Q: The target is an Fe-S oxidoreductase from Bacteroidota: MRCPIFPTFAPKFRTMTDSEKKYHQFRKQVDQLTDKLSTTHQKHLACKKGCDLCCMDYQVFPIEFEAIKQALKDQPVEMQESVDGSCIFLKDHACQIYEHRPVICRTHGLPLLFMNDDQWELSACELNFTEFDDDDFTPENTFPQDKFNSQLFMLNKEFLKEHELPYGEFDLIPIHKLKG

The starting minibinder is: QNQGEKITIKNQEKFEDYERELVEELVEEFKEYFGKEDLEIDEEEIEILMEAFRKFGQYFYPIILIILLKLN

Predicted starting complex, target first:
Amino acid sequence: MRCPIFPTFAPKFRTMTDSEKKYHQFRKQVDQLTDKLSTTHQKHLACKKGCDLCCMDYQVFPIEFEAIKQALKDQPVEMQESVDGSCIFLKDHACQIYEHRPVICRTHGLPLLFMNDDQWELSACELNFTEFDDDDFTPENTFPQDKFNSQLFMLNKEFLKEHELPYGEFDLIPIHKLKG
Amino acid sequence: QNQGEKITIKNQEKFEDYERELVEELVEEFKEYFGKEDLEIDEEEIEILMEAFRKFGQYFYPIILIILLKLN
Repeated sequence: MRCPIFPTFAPKFRTMTDSEKKYHQFRKQVDQLTDKLSTTHQKHLACKKGCDLCCMDYQVFPIEFEAIKQALKDQPVEMQESVDGSCIFLKDHACQIYEHRPVICRTHGLPLLFMNDDQWELSACELNFTEFDDDDFTPENTFPQDKFNSQLFMLNKEFLKEHELPYGEFDLIPIHKLKG
Repeated sequence: QNQGEKITIKNQEKFEDYERELVEELVEEFKEYFGKEDLEIDEEEIEILMEAFRKFGQYFYPIILIILLKLN
């Protein structure tokens, strides 16, 4: 005995291209590492719900910008005015597009490891690691900024080619451009 | 884009093995991206790439790596 075939009602979803699928996989890899690092450094992170010190009008790669634009088509949110460089998605001390944040917003507060002019440097929120011995930072307990930026650049380059977009491969777009 | 306060690393030498491992990892990933998986990069070329990484790693490492791969 066969059950009747019911019509499936589902909203239409645009099929993601190869570069877009890779970007979403890349974001998951970022989240896996940031989750691990947040657990490792739990006692030294002041970041809490309601902290918005890092929610600024950052510039992002086109692949990140277009992913947010697509998400807004699916789930529109109210965009705020940027005041003193604040993010248009900051409302009531919370990011209105939290699940769709670009990479820079996912790593905030963590110790970001990068090479600058022949020196290894770290960047972290001034509220974090105030009791931590700076000499205890290692490659294993920091976020490898240079690695992920390099991977994101290559993903963006693939994205621009696949979608025939008019951006240069080194172009960055401020988040507020999503409003207008 | 400055995301926070700069923390100066006093003991740079504990990152030397990491530096080389990172450069070698990125080279292999970019060889796959450019379809040059069989390209061999010798010790002298790795040293050149590490020098480029040290100079431009913060924001321009992908630029230098792409230029080097296109020239090869």

A: All structures and outcomes here are computed predictions, with no experimental confirmation.

Q: Binder Gln3 hydrogen-bonds to target Ile104's backbone, and binder Phe53 rests against target Met115, Trp120 and Asp146. With Gln3Ser and Phe53Asn, how would the binder fare?

A: Likely worse than the start. Ser3 meets target Tyr58, while Asn53 only grazes target Met115 and Asp146. Losing the aromatic ring may be the cost, though neither mutation is isolated.

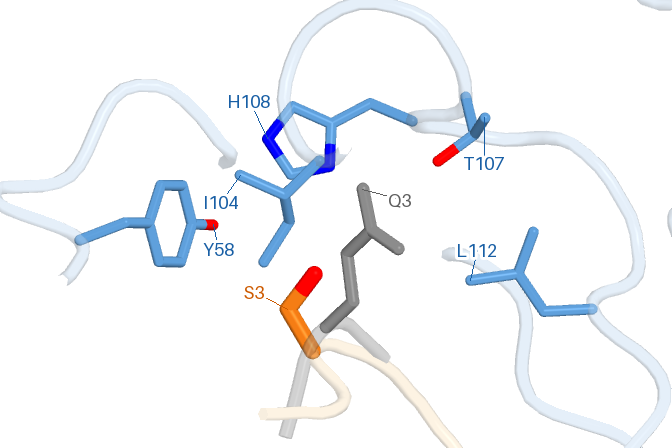
Gln3Ser near target Tyr58 and Ile104, with the old side chain gray, the new orange and target residues blue. In every panel, a dashed line is a polar contact in that particular model; the discussion ignores those that don't recur across predictions.

Q: Binder Lys6 and Glu25 form salt bridges with target Glu121 and Lys147, respectively. Do Lys6Asn and Glu25Asp strengthen predicted binding?

A: No, it stays about level. Both bridges go, but new contacts may compensate, including Asn6 against target Phe114.

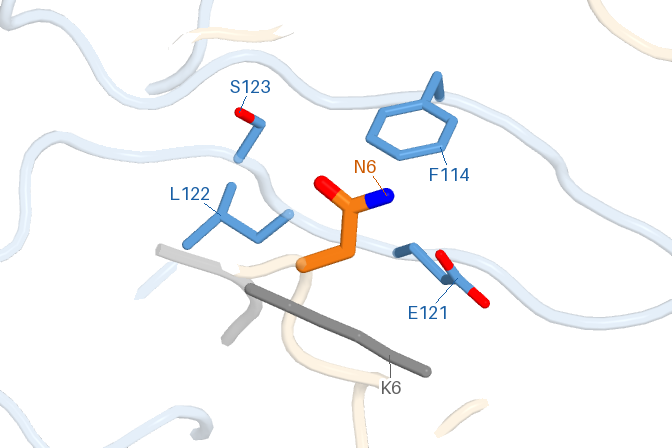
Lys6Asn near target Phe114 and Glu121.

Q: Binder Phe15 nestles among target Leu113, Trp120, Thr138 and Pro139, and binder Ile63 touches target Phe170. Would Phe15Leu with Ile63Val be preferred?

A: No, neither design is predicted to bind better. Val63 loses its contact, but Leu15 keeps target Trp120 and Pro139, suggesting a smaller hydrophobic residue suffices there.

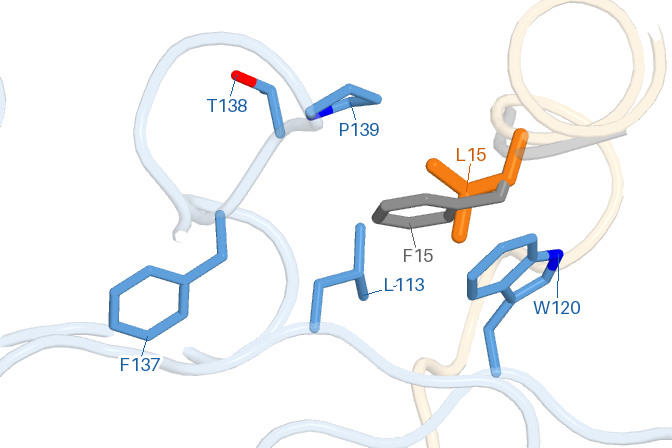
Phe15Leu near target Trp120 and Pro139.

Q: How would the binder fare with Phe15Asp in that patch, plus Tyr61Arg where it brushes target Ser150?

A: Likely far worse, with no reliable placement on the target. A charge in the hydrophobic patch is a plausible cause, although Arg61 may contribute.

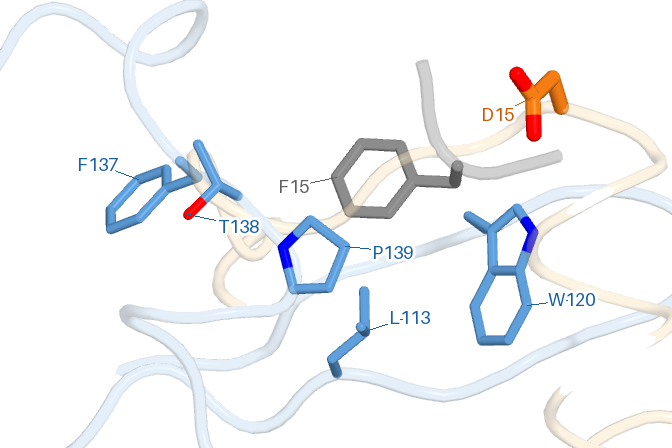
Phe15Asp, overlaid on the earlier design's pose, near target Leu113 and Trp120.

Q: Binder Gln1 touches target Tyr58, Gln59 and Ile104, while binder Ile66 has no lasting contact. Do Gln1Glu, Phe15Arg and Ile66Lys improve predicted binding?

A: No, it weakens greatly, and the placement is again uncertain. Binder position 15 may tolerate neither charge, but the accompanying mutations cloud that inference.

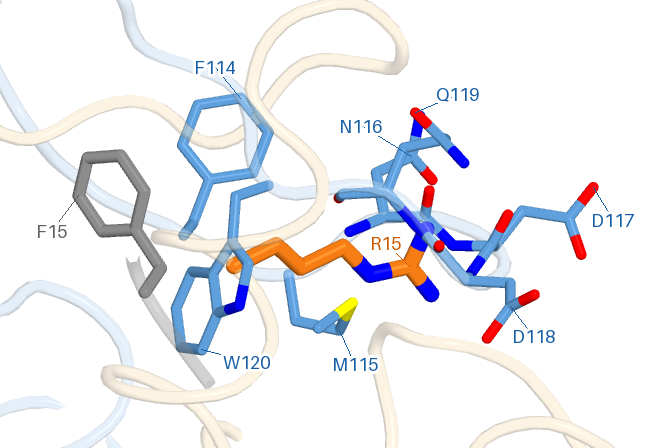
Phe15Arg, overlaid on the earlier design's pose, near target Met115 and Trp120.

Q: Binder Asn2 grazes target Ser123; binder Thr8 and Lys70 lack consistent partners. Would Asn2Ile, Thr8Pro and Lys70Asn be preferred over the start?

A: Yes, this variant is predicted to bind better and becomes the best design so far. Ile2 meets target Phe114, Pro8 brushes target Asp134, and Asn70 stays free. Added hydrophobic contact or a stiffer loop could explain it.

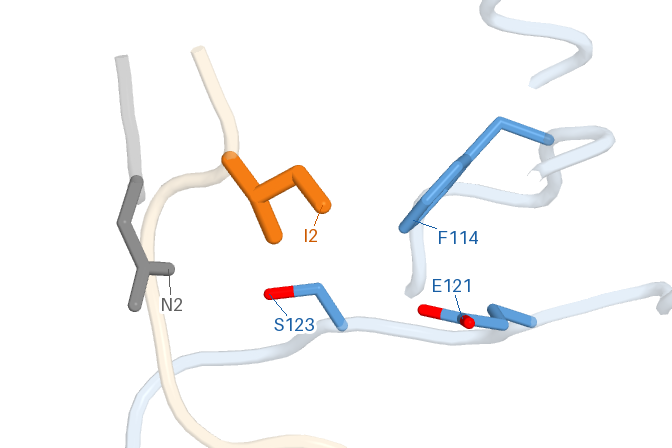
Asn2Ile near target Phe114 and Ser123.

Q: How would that design fare with Phe15Leu, beside target Trp120, and Leu65Tyr, at a third-helix position without steady contact?

A: Likely on par, so neither is kept. Leu15 again holds target Trp120 and Pro139, apparently enough, and Tyr65 finds no partner.

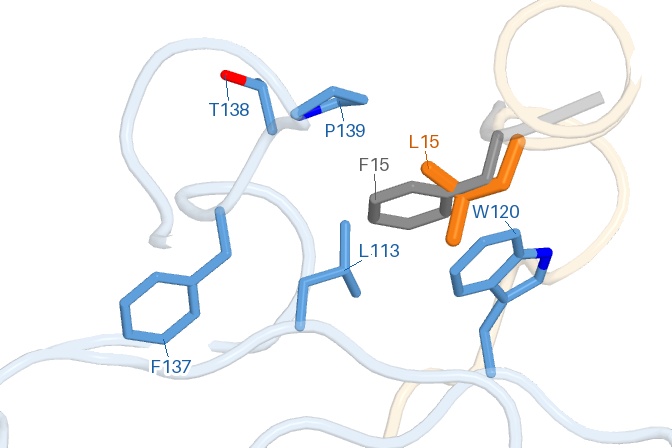
Phe15Leu near target Leu113, Trp120 and Pro139.

Q: Binder Glu5 pairs backbones with target Ala124, near the like-charged target Glu126. Binder Ile9 lies along target Trp120, Glu121 and Leu122. Do Glu5Asp and Ile9Met strengthen predicted binding?

A: No, it roughly matches the best design so far. Asp5 remains beside the like charge. Met9 adds target Asp134 and a backbone bond to target Trp120, perhaps offset by lost packing at binder Ile7.

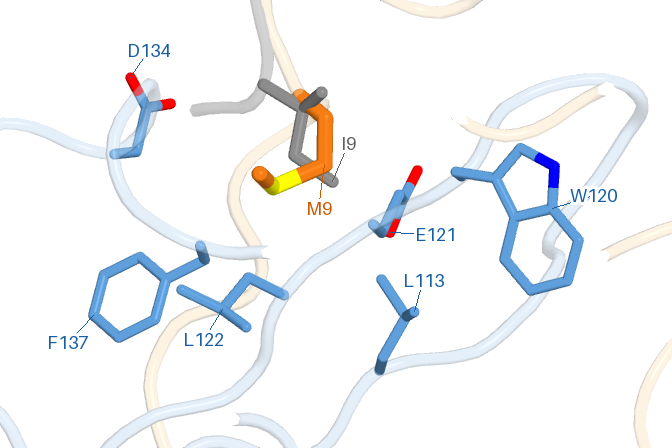
Ile9Met near target Trp120, Leu122 and Asp134.

Q: Binder Tyr18 contacts target Leu113, Trp120 and Pro139, and binder Leu26 meets target Ser150. Would Tyr18His and Leu26Val, together with Glu5Asp, be preferred?

A: No, predicted binding is similar. Asp5 keeps the same neighbors, His18 retains target Trp120 and Pro139, and Val26 loses contact. The packing given up seems dispensable or compensated elsewhere.

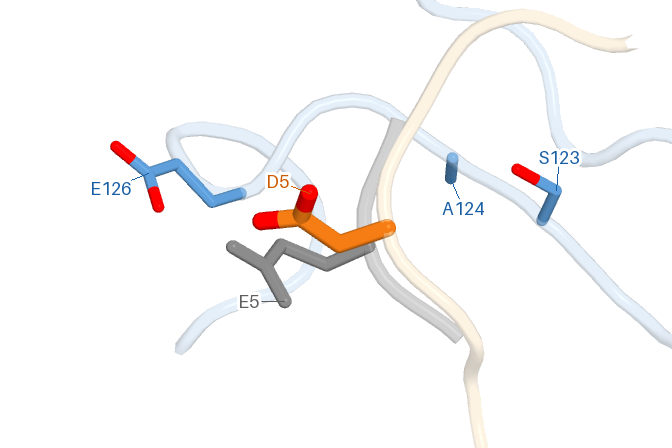
Glu5Asp near target Ala124 and Glu126.

Q: Binder Gln3 now touches target Ile104, His108 and Ser123, while binder Gly57 skims target Met115 and Asp146. How would Gln3Tyr with Gly57Met fare?

A: Likely level with the best design so far. Tyr3 lies against target Cys54, Tyr58, His108 and Cys125, and Met57 against target Asp146. Hydrogen bonds lost by binder Glu19 and Gln58 may cancel the gain.

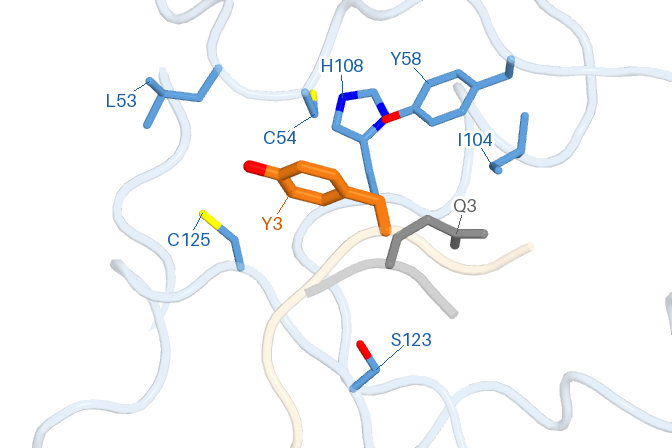
Gln3Tyr near target Cys54, Tyr58 and His108.

Q: Binder Gly4 lightly touches target Ser123, Ala124 and Cys125, and binder Arg54 leans on target Met115 and Asp118. Do Gly4Ala and Arg54Ala tighten predicted binding?

A: No, it weakens. Ala54 keeps backbone bonding but loses target Met115, while Ala4 makes little contact. The shortened side chain or reduced loop freedom could be responsible.

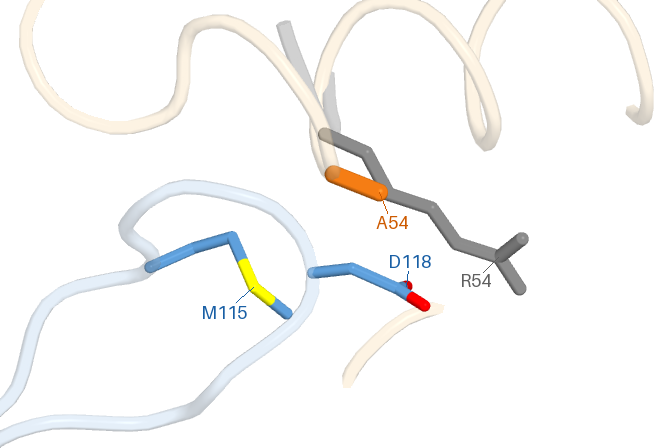
Arg54Ala near target Met115 and Asp118.

Q: Would Phe53Ala, Arg54Ala and Phe60Tyr be preferred? The first two positions both contact target Met115; the third has no steady partner.

A: No, the best design so far is predicted to bind better. Ala53 loses target Trp120 and Asp146, neither alanine sits firmly against target Met115, and Tyr60 stays free. This surface seems to need larger side chains from the second helix.

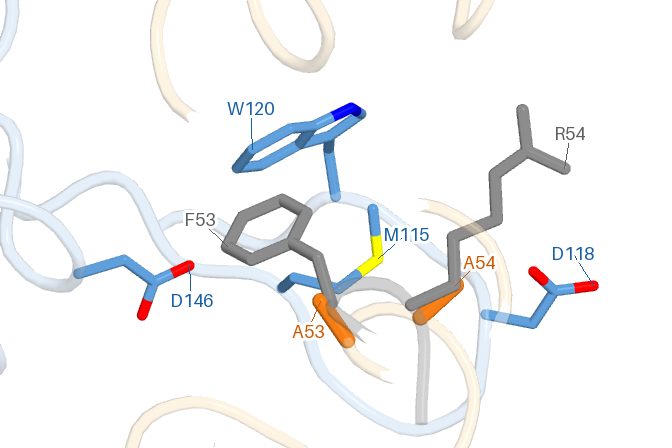
Arg54Ala and Phe53Ala near target Met115, Asp118 and Trp120.

Q: Binder Lys6 still pairs with target Glu121, and binder Tyr61 covers target Ser150, Phe153 and Met154. How would Lys6Gly with Tyr61Pro fare?

A: Likely better, and both carry forward. Gly6 bonds through its backbone to target Glu121, and Pro61 keeps target Ser150 and Phe153. Binder Ile9 gains a backbone bond with target Trp120, while binder Glu5 leaves target Ala124 and Glu126. Glycine may let the loop settle along the target strand, and proline may suit the helix's first turn.

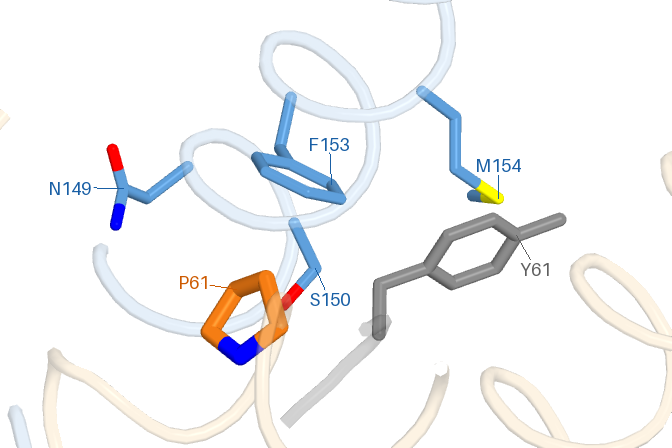
Tyr61Pro near target Ser150 and Phe153.

Q: Binder Gln3 now contacts target Phe114 and Ser123, and binder Ile7 pairs backbones with target Leu122. Do Gln3Asn and Ile7Ser strengthen predicted binding?

A: No, it weakens. Ser7 keeps the backbone bond, but Asn3 finds no stable partner. That loss may matter, or serine may favor an extended backbone less than isoleucine does.

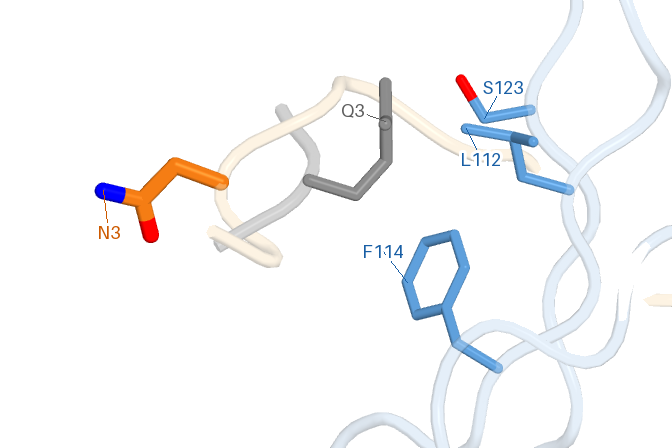
Gln3Asn near target Phe114 and Ser123.

Q: Binder Gln1 hydrogen-bonds to target Glu64 and Asn149, binder Pro8 touches target Gln119, and binder Glu19 hydrogen-bonds to target Trp120. Would Gln1Phe, Pro8His and Glu19Ile be preferred?

A: No, predicted binding is far weaker. Phe1 reaches target Phe61, Phe170 and Leu172, His8 bonds to target Gln119, and Ile19 meets target Met115 and Trp120. These contacts apparently cannot replace the hydrogen bonds to target Glu64 and Trp120, though no single mutation can be blamed.

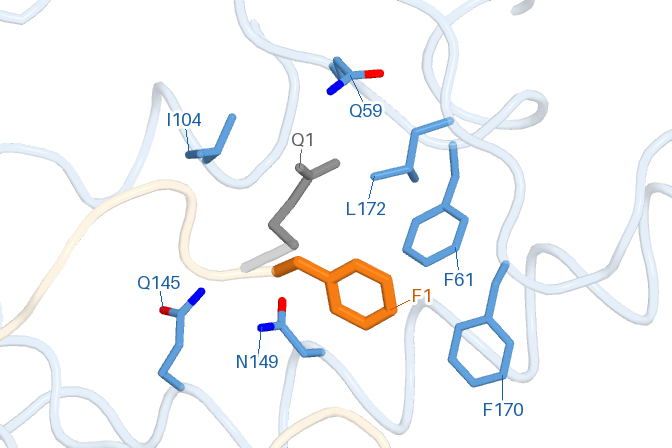
Gln1Phe near target Phe61, Phe170 and Leu172.

Q: Binder Leu65 now touches target Lys157, while binder Leu69 lacks a regular contact. How would Leu65Tyr with Leu69Lys fare?

A: Likely better, and both are kept. Tyr65 spans target Phe153 and Lys157, and Lys69 grazes target Glu169. Aromatic packing or charge attraction may help. Tyr65 had no partner in the earlier variant, so any benefit probably depends on its surroundings.

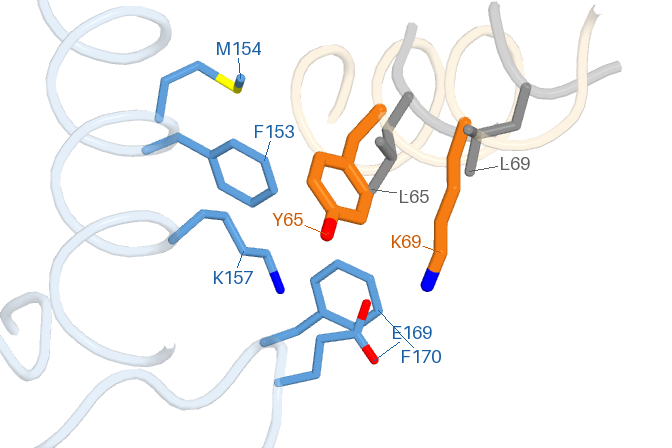
Leu65Tyr and Leu69Lys near target Phe153, Lys157 and Glu169.

Q: Binder Gln3 contacts target Leu112, Phe114 and Ser123, binder Phe15 occupies its usual patch, and binder Pro62 meets target Phe153 and Phe170. Do Gln3Asn, Phe15Leu and Pro62Ile improve predicted binding?

A: No, it is about equal. Leu15 and Ile62 preserve most of the hydrophobic contacts. Asn3 this time hydrogen-bonds to target Tyr58 and His108, which may explain why it is tolerated here.

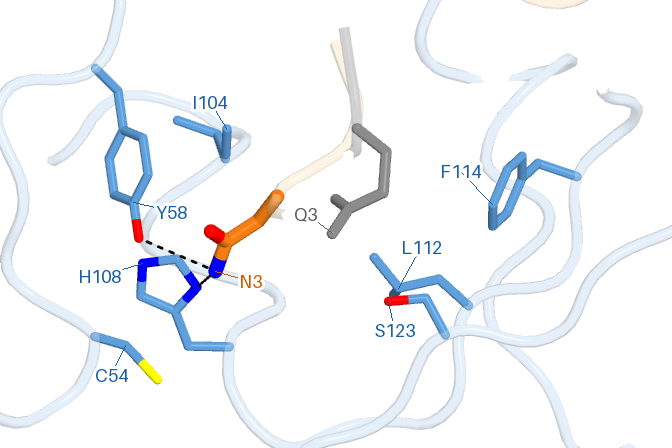
Gln3Asn near target Tyr58, Ile104 and His108.

Q: Which design is best overall?

A: The one carrying Asn2Ile, Lys6Gly, Thr8Pro, Tyr61Pro, Leu65Tyr, Leu69Lys and Lys70Asn, predicted to bind far better than the start: QIQGEGIPIKNQEKFEDYERELVEELVEEFKEYFGKEDLEIDEEEIEILMEAFRKFGQYFPPIIYIILKNLN

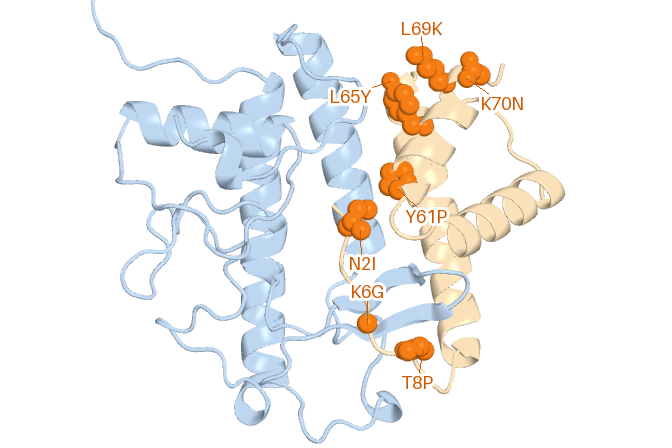
The final complex, with the target pale blue, the binder pale orange and side chains changed from the start as orange spheres.

Q: What does this target want from a binder?

A: The predictions favor hydrophobic cover around target Trp120 from binder Phe15, Tyr18 and Phe53, with leucine tolerated at 15 and histidine at 18. Nearby, binder Arg54 reaches target Met115 and forms a salt bridge with target Asp118.

They also favor a loop whose positions 7 and 9 pair backbones with target Leu122 and Trp120, alongside binder Gly6 and Pro8. Binder Pro61, Pro62 and Tyr65 supply rings around target Phe153, while binder Gln1 and Glu19 supply hydrogen bonds.

They disfavor charge at binder position 15, small side chains at 53 and 54, and hydrophobic replacements at 1 and 19. Because the mutations come in groups, each preference remains an inference.